The binder covers a patch of its target in which several strands and loops surround a short helical turn, presenting aromatic rings, an exposed methionine and some basic side chains. The target is a cyclophilin TM1367-like domain-containing protein from a Candidatus Helarchaeota archaeon, and the binder is a nanobody. Every structure and binding effect described here is a model prediction, not an experimental finding.

Target sequence: MVRTKAPRTVERILAKLPVTGRVSKQQHQLNLTIGIKMGKEKATAQAKAGDIAYWPMGDAISIFLDDMEPYGGINVIGNITSNLDRLMNLRLGTSLKINKK

Starting nanobody: QVQLQESGGGLVQPGGSLRLSCTASESSSSIKGIGWYRQISGKERELVARISLQYPDTDYSDSVKGRFTITRDNTKNTVYLQMNSLKRGDTAVYYCNAFLLVDDIYGQIWGQGTQVTVSS

Co-folded model of the target and the binder:
Amino acid sequence: MVRTKAPRTVERILAKLPVTGRVSKQQHQLNLTIGIKMGKEKATAQAKAGDIAYWPMGDAISIFLDDMEPYGGINVIGNITSNLDRLMNLRLGTSLKINKK
Amino acid sequence: QVQLQESGGGLVQPGGSLRLSCTASESSSSIKGIGWYRQISGKERELVARISLQYPDTDYSDSVKGRFTITRDNTKNTVYLQMNSLKRGDTAVYYCNAFLLVDDIYGQIWGQGTQVTVSS
């Protein structure tokens, strides 16, 4: 099942890659600040487990490990369906790198 | 540490107006958003309005759109909620809320709350 992605957000993110940064967290939301400073685009208040989104409030790429209502809404850009358990165990301040491949 | 002080609540007749104020104890880049939630007796807190400090954006719950306006005074670390055309269903405790990032953890802080009562 595929939800409508935020196409301008995807373009801005792709133009910024590769990006490396420290993980921040709230509840079951993992965040990596990316610095594109976008507003909402096809935003939703309802995140589902496995969602990958741009989160305007944190100016970050966020991965959602559980269903939740993120502060300020999100621009969904994709999803993952596996390895959520492993991501739940990441420590705060872990450095992550996100590439195009 | 950031603390929030609300003011402006009270008793008002249906159709009346009130203006709530929320002042943060200090200016901080850690604060990402400020807003108002309310708790109607017997229910969970719900969003009323919020303003982003990251980009020019405001959010309103559907129940208050067109009647309530949230504004920010950067020079006083203060956010206001102008409440017009008040209805009995708006009776609640209104809480100021700040959303912040400290030491890689996002969190929220809350004011003590201020009672708004809409009654004839």
């Amino acid at each position: 099942m595929v939800r409508t992605k935020a196409p301008r957000t995807v373009e801005r993110i792709l133009a910024k890659l590769p990006v490396t940064g420290r993980v921040s967290k709230q509840q079951h939301q993992l965040n990596l600040t990316i610095g594109i400073k976008m507003g909402k685009e096809k935003a939703t208040a309802q995140a589902k487990a496995g969602d990958i989104a741009y989160w305007p409030m944190g100016d970050a790429i966020s991965i959602f490990l559980d269903d939740m209502e993120p502060y300020g809404g999100i621009n969904v850009i994709g999803n993952i369906t596996s390895n959520l358990d492993r991501l739940m165990n990441l420590r705060l301040g872990t450095s992550l790198k996100i590439n195009k491949k | 540490q950031v603390q929030l002080q609300e003011s402006g609540g009270g008793l008002v007749q249906p159709g009346g107006s009130l203006r709530l104020s929320c002042t943060a104890s200090e200016s901080s880049s850690s604060i990402k958003g400020i807003g108002w939630y309310r708790q109607i007796s017997g229910k969970e807190r719900e969003l009323v309005a919020r303003i982003s400090l990251q980009y020019p954006d405001t959010d309103y719950s559907d129940s208050v759109k067109g009647r309530f306006t949230i504004t920010r005074d950067n020079t006083k670390n203060t956010v206001y909620l102008q409440m017009n055309s008040l209805k009995r269903g708006d009776t609640a405790v209104y809480y100021c809320n700040a959303f912040l990032l400290v030491d890689d953890i996002y969190g929220q802080i809350w004011g003590q709350g201020t009672q708004v009562t809409v009654s004839s």

Residues are numbered sequentially along each chain, without an antibody numbering scheme. At the start, the binder's CDR2 lies against target Gly39, Lys40, Pro56 and Met57. CDR3 pairs with the backbone of target Lys25 and reaches Arg22, Trp55, Tyr71 and Leu92. Each trial is built on and compared with the incumbent, the best design so far.

Trial 1 is G35I/S52N/Y55L, which in this model appears to leave the binder far worse at binding the target. In the incumbent, binder Tyr55 rests on target Gly39 and Pro56, Ser52 grazes target Met57, and Gly35 has no steady partner. The variant has no reliable pose, and losing the ring cannot be separated from adding bulk at the other positions.

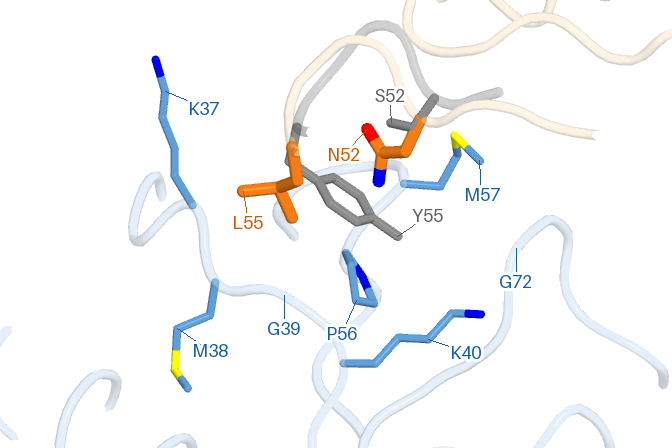
Y55L and S52N near target Gly39, Lys40, Pro56 and Met57, with old side chains in gray, new ones in orange and target residues in blue. Only one of the repeated predictions is pictured each time, with dashes for its possible hydrogen bonds; the discussion ignores those that don't recur across predictions.

If R50S/S52Q/Y55G is applied in trial 2, predicted binding goes down sharply. The substitutions remove the binder side chains that lean on target Tyr71 (Arg50) and on target Gly39 and Pro56 (Tyr55), while lengthening residue 52. Lost packing is a plausible cause, but the model cannot place the variant with confidence.

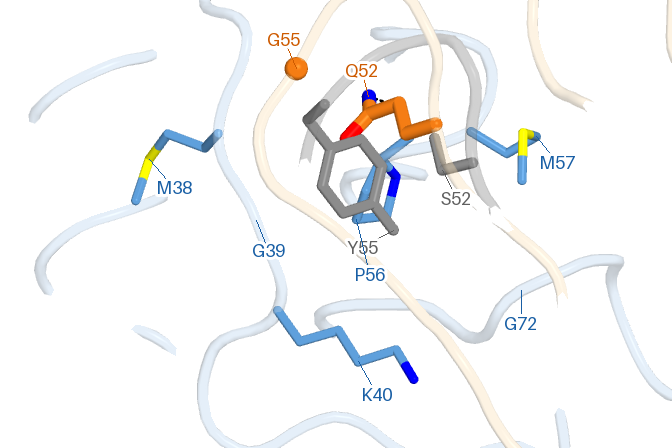
Y55G and S52Q beside target Gly39, Lys40, Pro56 and Met57.

When introduced in trial 3, G35M is predicted to impair binding severely, and no dependable pose emerges. Binder Gly35 makes no steady contact with the target, so contacts do not explain this. There may be little room for a side chain here, which would also fit the isoleucine of trial 1.

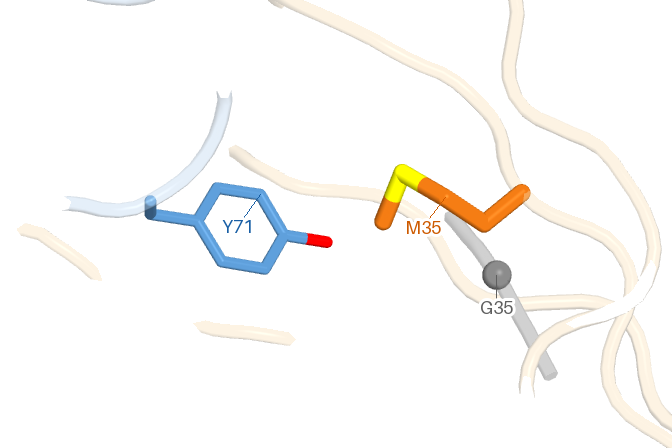
G35M with target Tyr71.

In trial 4, F99W/D104N appears in the model to make the binder much worse at binding. Binder Phe99 sits among target Gln26, Trp55, Met57 and Tyr71, and Asp104 forms a salt bridge with target Arg22. The larger indole may crowd its site and asparagine gives up the charge, but with the pose unresolved neither can be singled out.

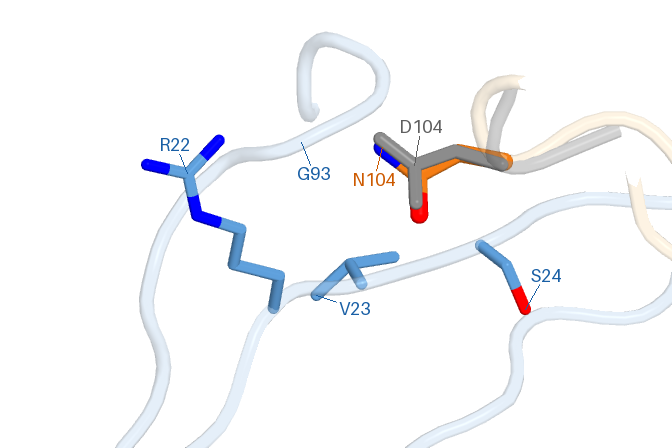
D104N beside target Arg22, Val23, Ser24 and Gly93.

With G33R/S52E/Y55I applied in trial 5, computed binding falls steeply. Binder Gly33 only brushes target Met57 and Tyr71, so a long arginine could be hard to fit, and isoleucine lacks the flat face of binder Tyr55. No trustworthy pose is available to test either idea.

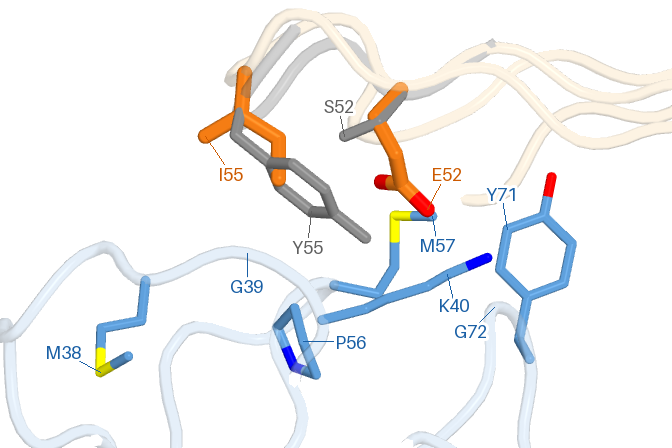
Y55I and S52E, laid onto the earlier design's pose, near target Gly39, Lys40, Pro56 and Met57.

Introduced alone in trial 6, S52E has essentially no effect on predicted binding. Where serine just reached target Met57, glutamate packs against it and forms a salt bridge with target Lys40, but binder Tyr55 loses its contact with target Pro56. Gain and loss may cancel, and the substitution is not kept. It is evidently not enough by itself to account for trial 5.

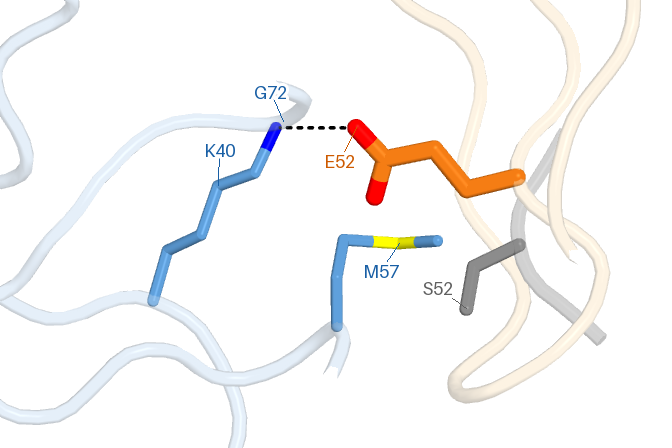
S52E with target Lys40, Met57 and Gly72.

In trial 7, F99P appears to leave the modelled binder far worse at binding, with no credible pose. Proline probably cannot span the space that binder Phe99 fills between target Trp55, Met57 and Tyr71. It also constrains the backbone near the base of CDR3.

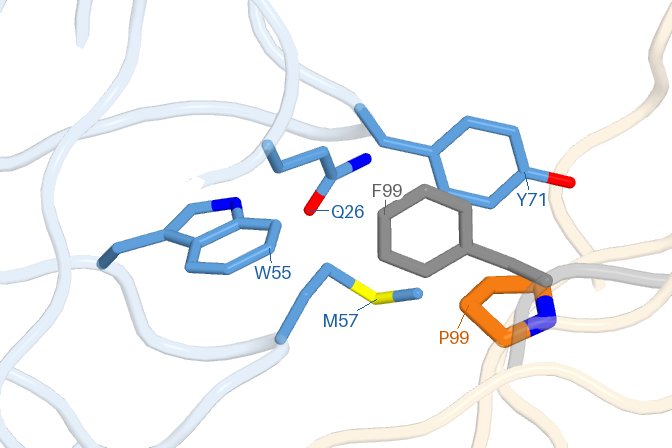
F99P among target Gln26, Trp55, Met57 and Tyr71.

If S52D/F99D/D104N is applied in trial 8, binding is expected to go down. Binder position 99 now brings a carboxylate to a largely nonpolar site, position 104 loses the charge that paired with target Arg22, and position 52 turns acidic near target Met57. The first looks chemically costly, though the pose is uncertain and the effects are not separable.

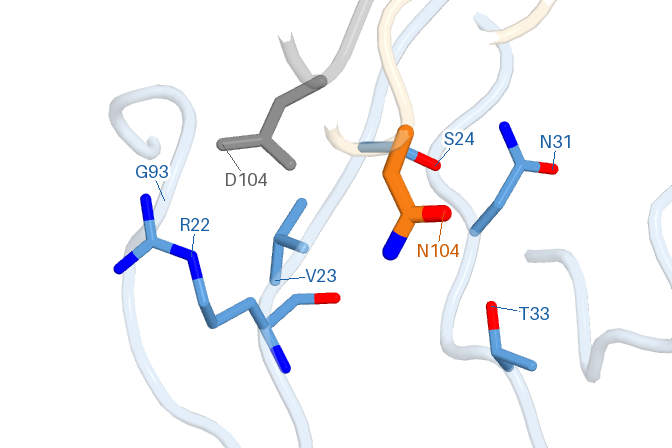
D104N, laid onto the earlier design's pose, near target Arg22, Ser24 and Gly93.

In trial 9, Y55K impairs predicted binding and leaves the pose in doubt. A flexible cation replaces the binder ring that lay on target Gly39 and Pro56, close to target Lys37 and Lys40. Lost packing and charge repulsion could both contribute, and every replacement of Tyr55 so far has come with a predicted loss.

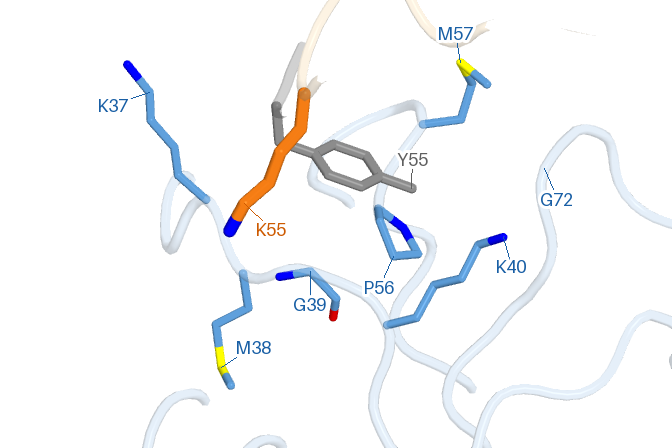
Y55K near target Lys37, Gly39, Lys40 and Pro56.

Trial 10 is Y106V, which in this model appears to weaken binding greatly. Binder Tyr106 hydrogen-bonds backbone to backbone with target Lys25 and lays its ring against target Gln26 and Trp55. Valine could in principle keep the backbone bond, yet the variant finds no settled pose, suggesting that the large side chain matters.

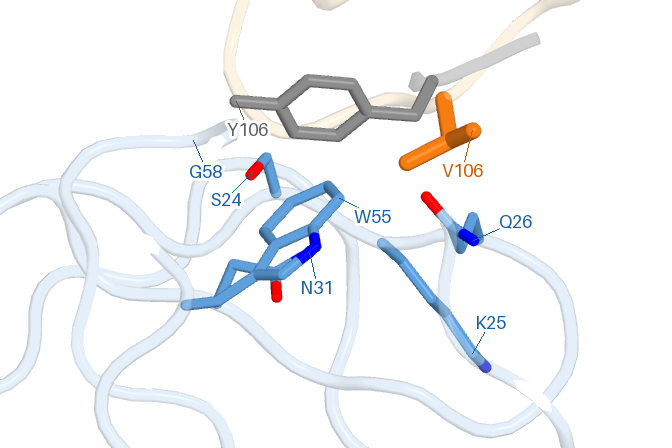
Y106V, laid onto the earlier design's pose, beside target Lys25, Gln26 and Trp55.

If D59N is applied in trial 11, predicted binding goes down. Binder Asp59 forms a salt bridge with target Lys40, and asparagine has nearly the same shape without the charge. The variant's placement is unreliable, but so conservative a substitution points to the charge as useful.

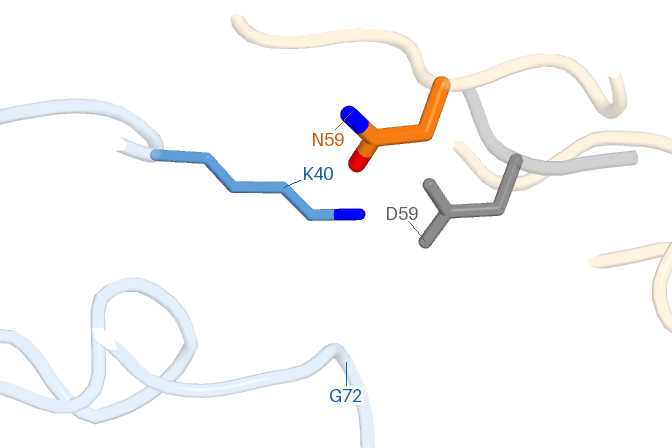
D59N with target Lys40 and Gly72.

When introduced in trial 12, G33P badly impairs computed binding. The light contacts of binder Gly33 with target Met57 and Tyr71 hardly explain this, and the variant gives no firm pose. The position may need glycine's small size or backbone freedom, which the arginine of trial 5 also lacks.

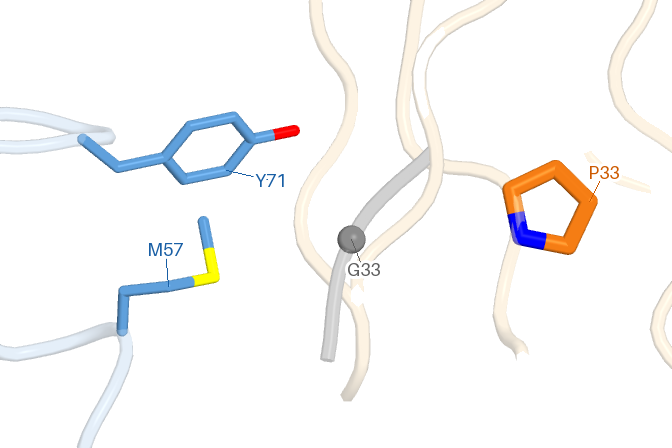
G33P, laid onto the earlier design's pose, near target Met57 and Tyr71.

In trial 13, K32R/Y55Q/D57Q appears in the model to leave the binder worse at binding. It alters binder Lys32, which leans on target Met57, removes the Tyr55 ring, and neutralizes Asp57, a salt-bridge partner of target Lys40. The pose is unresolved, and although the result fits trial 9, any of these could contribute.

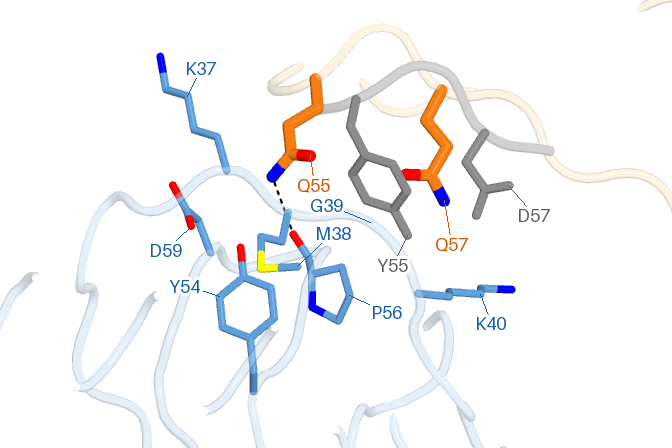
Y55Q and D57Q near target Lys37, Gly39, Lys40 and Pro56.

If Y106W is applied in trial 14, predicted binding goes up. Binder Trp106 keeps the backbone bond to target Lys25 and the packing on target Gln26 and Trp55, while adding a hydrogen bond to target Ser24 and contact with target Gly58. The indole, broader than tyrosine and able to donate a hydrogen bond, seems to cover this surface more fully, the reverse of valine in trial 10. This variant becomes the incumbent.

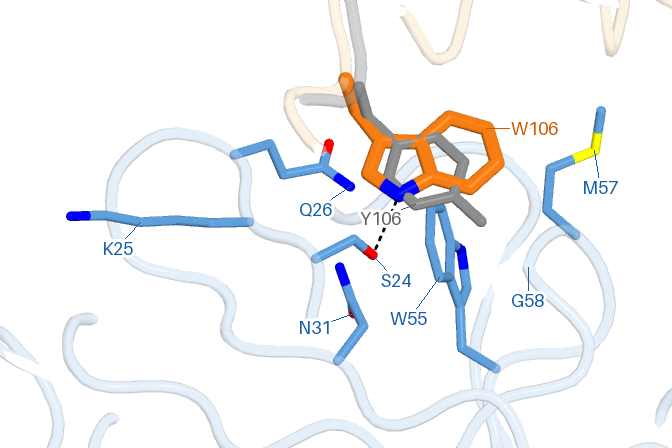
Y106W among target Ser24, Lys25, Gln26, Trp55 and Gly58.

Introduced in trial 15, D57Y/L101P/D104N is predicted to impair binding heavily. In the new incumbent, binder Asp57 only skims target Lys40 and Leu101 only skims target Ser24, while Asp104 still pairs with target Arg22. Proline may distort CDR3 and asparagine forfeits the salt bridge, but no convincing pose distinguishes these possibilities.

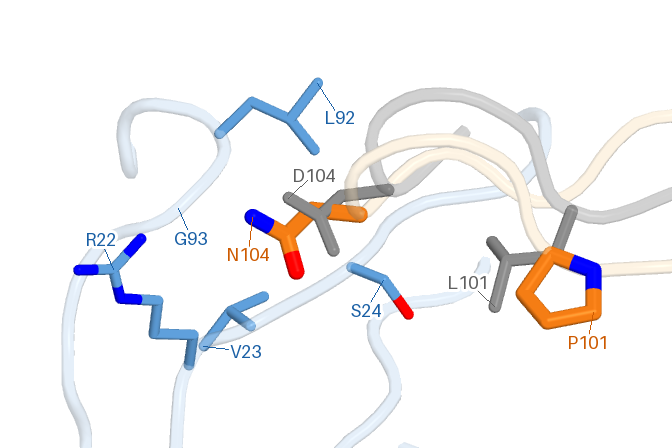
D104N and L101P near target Arg22, Ser24, Leu92 and Gly93.

In trial 16, R50F/D57Y/F99L appears to leave the modelled binder better at binding. Binder residue 50 shifts from target Tyr71 to target Met57, Tyr57 trades a marginal contact with target Lys40 for packing on target Gly39 and Pro56, and Leu99 retains phenylalanine's contacts with target Trp55, Met57 and Tyr71. Binder Tyr55 also gains packing on target Lys37 and Asp59 and a hydrogen bond to target Tyr54.

More nonpolar cover around the target's helical turn may explain the gain, though no single substitution can take credit. D57Y, shared with trial 15, is clearly tolerated in this company. All three are carried forward.

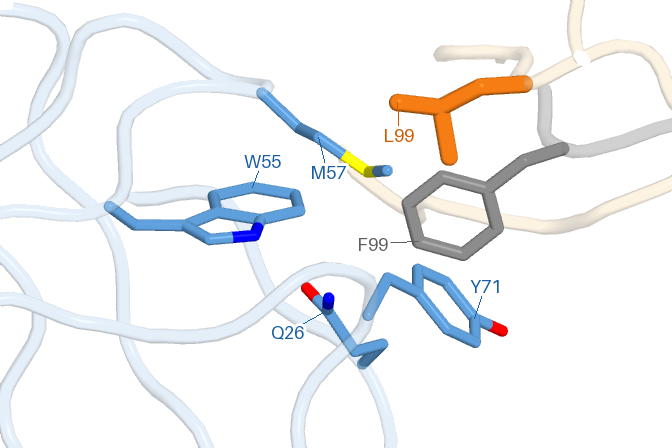
F99L among target Gln26, Trp55, Met57 and Tyr71.

With Q108W applied in trial 17, binding is expected to go down. Binder Gln108 lies against target Tyr71, and tryptophan keeps that contact and reaches target Met57 as well. However, binder Leu99 loses touch with target Tyr71, so the bulky ring may be displacing a better-fitting neighbor. Gln108 stays.

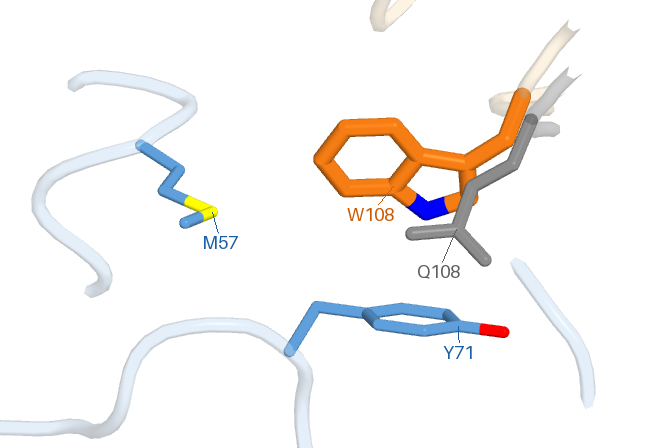
Q108W beside target Met57 and Tyr71.

When introduced in trial 18, F50L/D104Y improves predicted binding. Binder Leu50 touches both target Met57 and Tyr71, where phenylalanine reached only the methionine. Binder Tyr104 gives up the salt bridge but packs along target Arg22, keeps its contacts with target Ser24 and Leu92 and the backbone bond to target Lys25, and extends to target Gly93. Elsewhere, binder Tyr57 gains target Met57, binder Asn97 packs on and hydrogen-bonds to target Tyr71, and binder Tyr55 loses its bond to target Tyr54.

The salt bridge to target Arg22 is therefore dispensable here, perhaps because a ring supplies packing that asparagine could not. The two substitutions share the result, and both enter the incumbent.

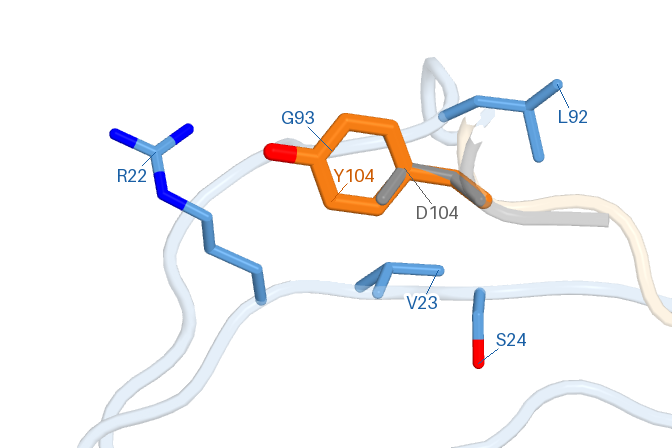
D104Y against target Arg22, Ser24, Leu92 and Gly93.

Trial 19 is L50R/Y104L/W106F, which in this model appears to leave the binder far worse at binding. Binder Arg50 contacts target Tyr71 and Gly72 but leaves target Met57, and Leu104 no longer reaches target Arg22 or Gly93. Binder Phe106 picks up target Asn31 but loses the hydrogen bond to target Ser24 and packing on target Ser24, Lys25 and Gly58. Binder Gln54 also loses its hydrogen bond to the backbone of target Met57. The backbone pairing with target Lys25 survives, suggesting that it cannot make up for these combined losses.

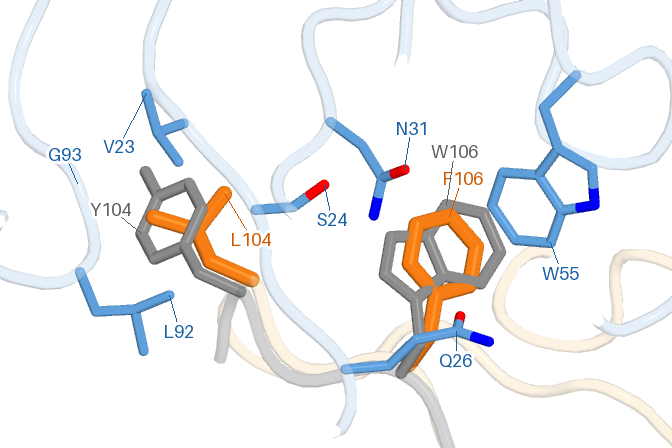
W106F and Y104L near target Ser24, Gln26, Asn31, Trp55 and Leu92.

The best design overall comes from trial 18 and carries R50L/D57Y/F99L/D104Y/Y106W. It is predicted to bind far better than the starting nanobody, with moderate confidence in the modelled interface.

Final nanobody: QVQLQESGGGLVQPGGSLRLSCTASESSSSIKGIGWYRQISGKERELVALISLQYPYTDYSDSVKGRFTITRDNTKNTVYLQMNSLKRGDTAVYYCNALLLVDYIWGQIWGQGTQVTVSS

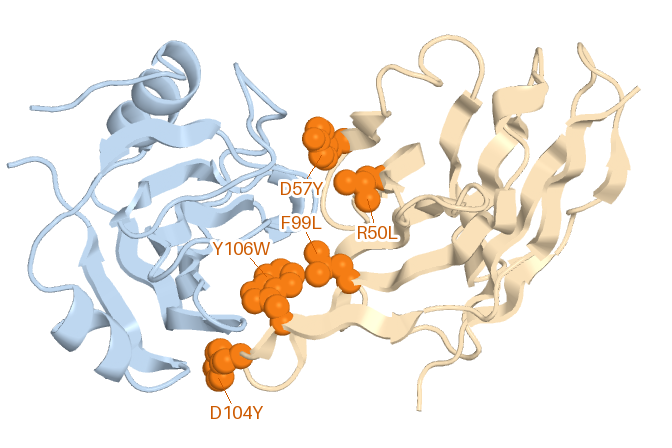
The whole final complex, with the target in pale blue, the binder in pale orange and side chains that differ from the start as orange spheres.

For this target, the predictions favor a CDR3 that pairs with the backbone of target Lys25 and carries large aromatics at binder positions 104 and 106. Tryptophan at 106, the one gain isolated by a single substitution, covers target Ser24, Gln26, Trp55 and Gly58. Tyrosine at 104 spans target Arg22 to Gly93, with binder Ile105 alongside on target Leu92. Around target Trp55, Met57 and Tyr71, the predictions favor medium-sized nonpolar side chains, leucine at binder 50 and 99, with binder Asn97 and Gln108 also meeting that tyrosine.

In CDR2, they favor tyrosines at binder 55 and 57 along target Lys37 to Gly39 and Pro56, binder Gln54 bonded to the backbone of target Met57, and a negative charge at binder 59 facing target Lys40. They disfavor methionine at binder 35, proline at 33 or 99, lysine at 55, valine at 106 and tryptophan at 108. An added contact is not enough in these models when it costs a neighboring residue its packing.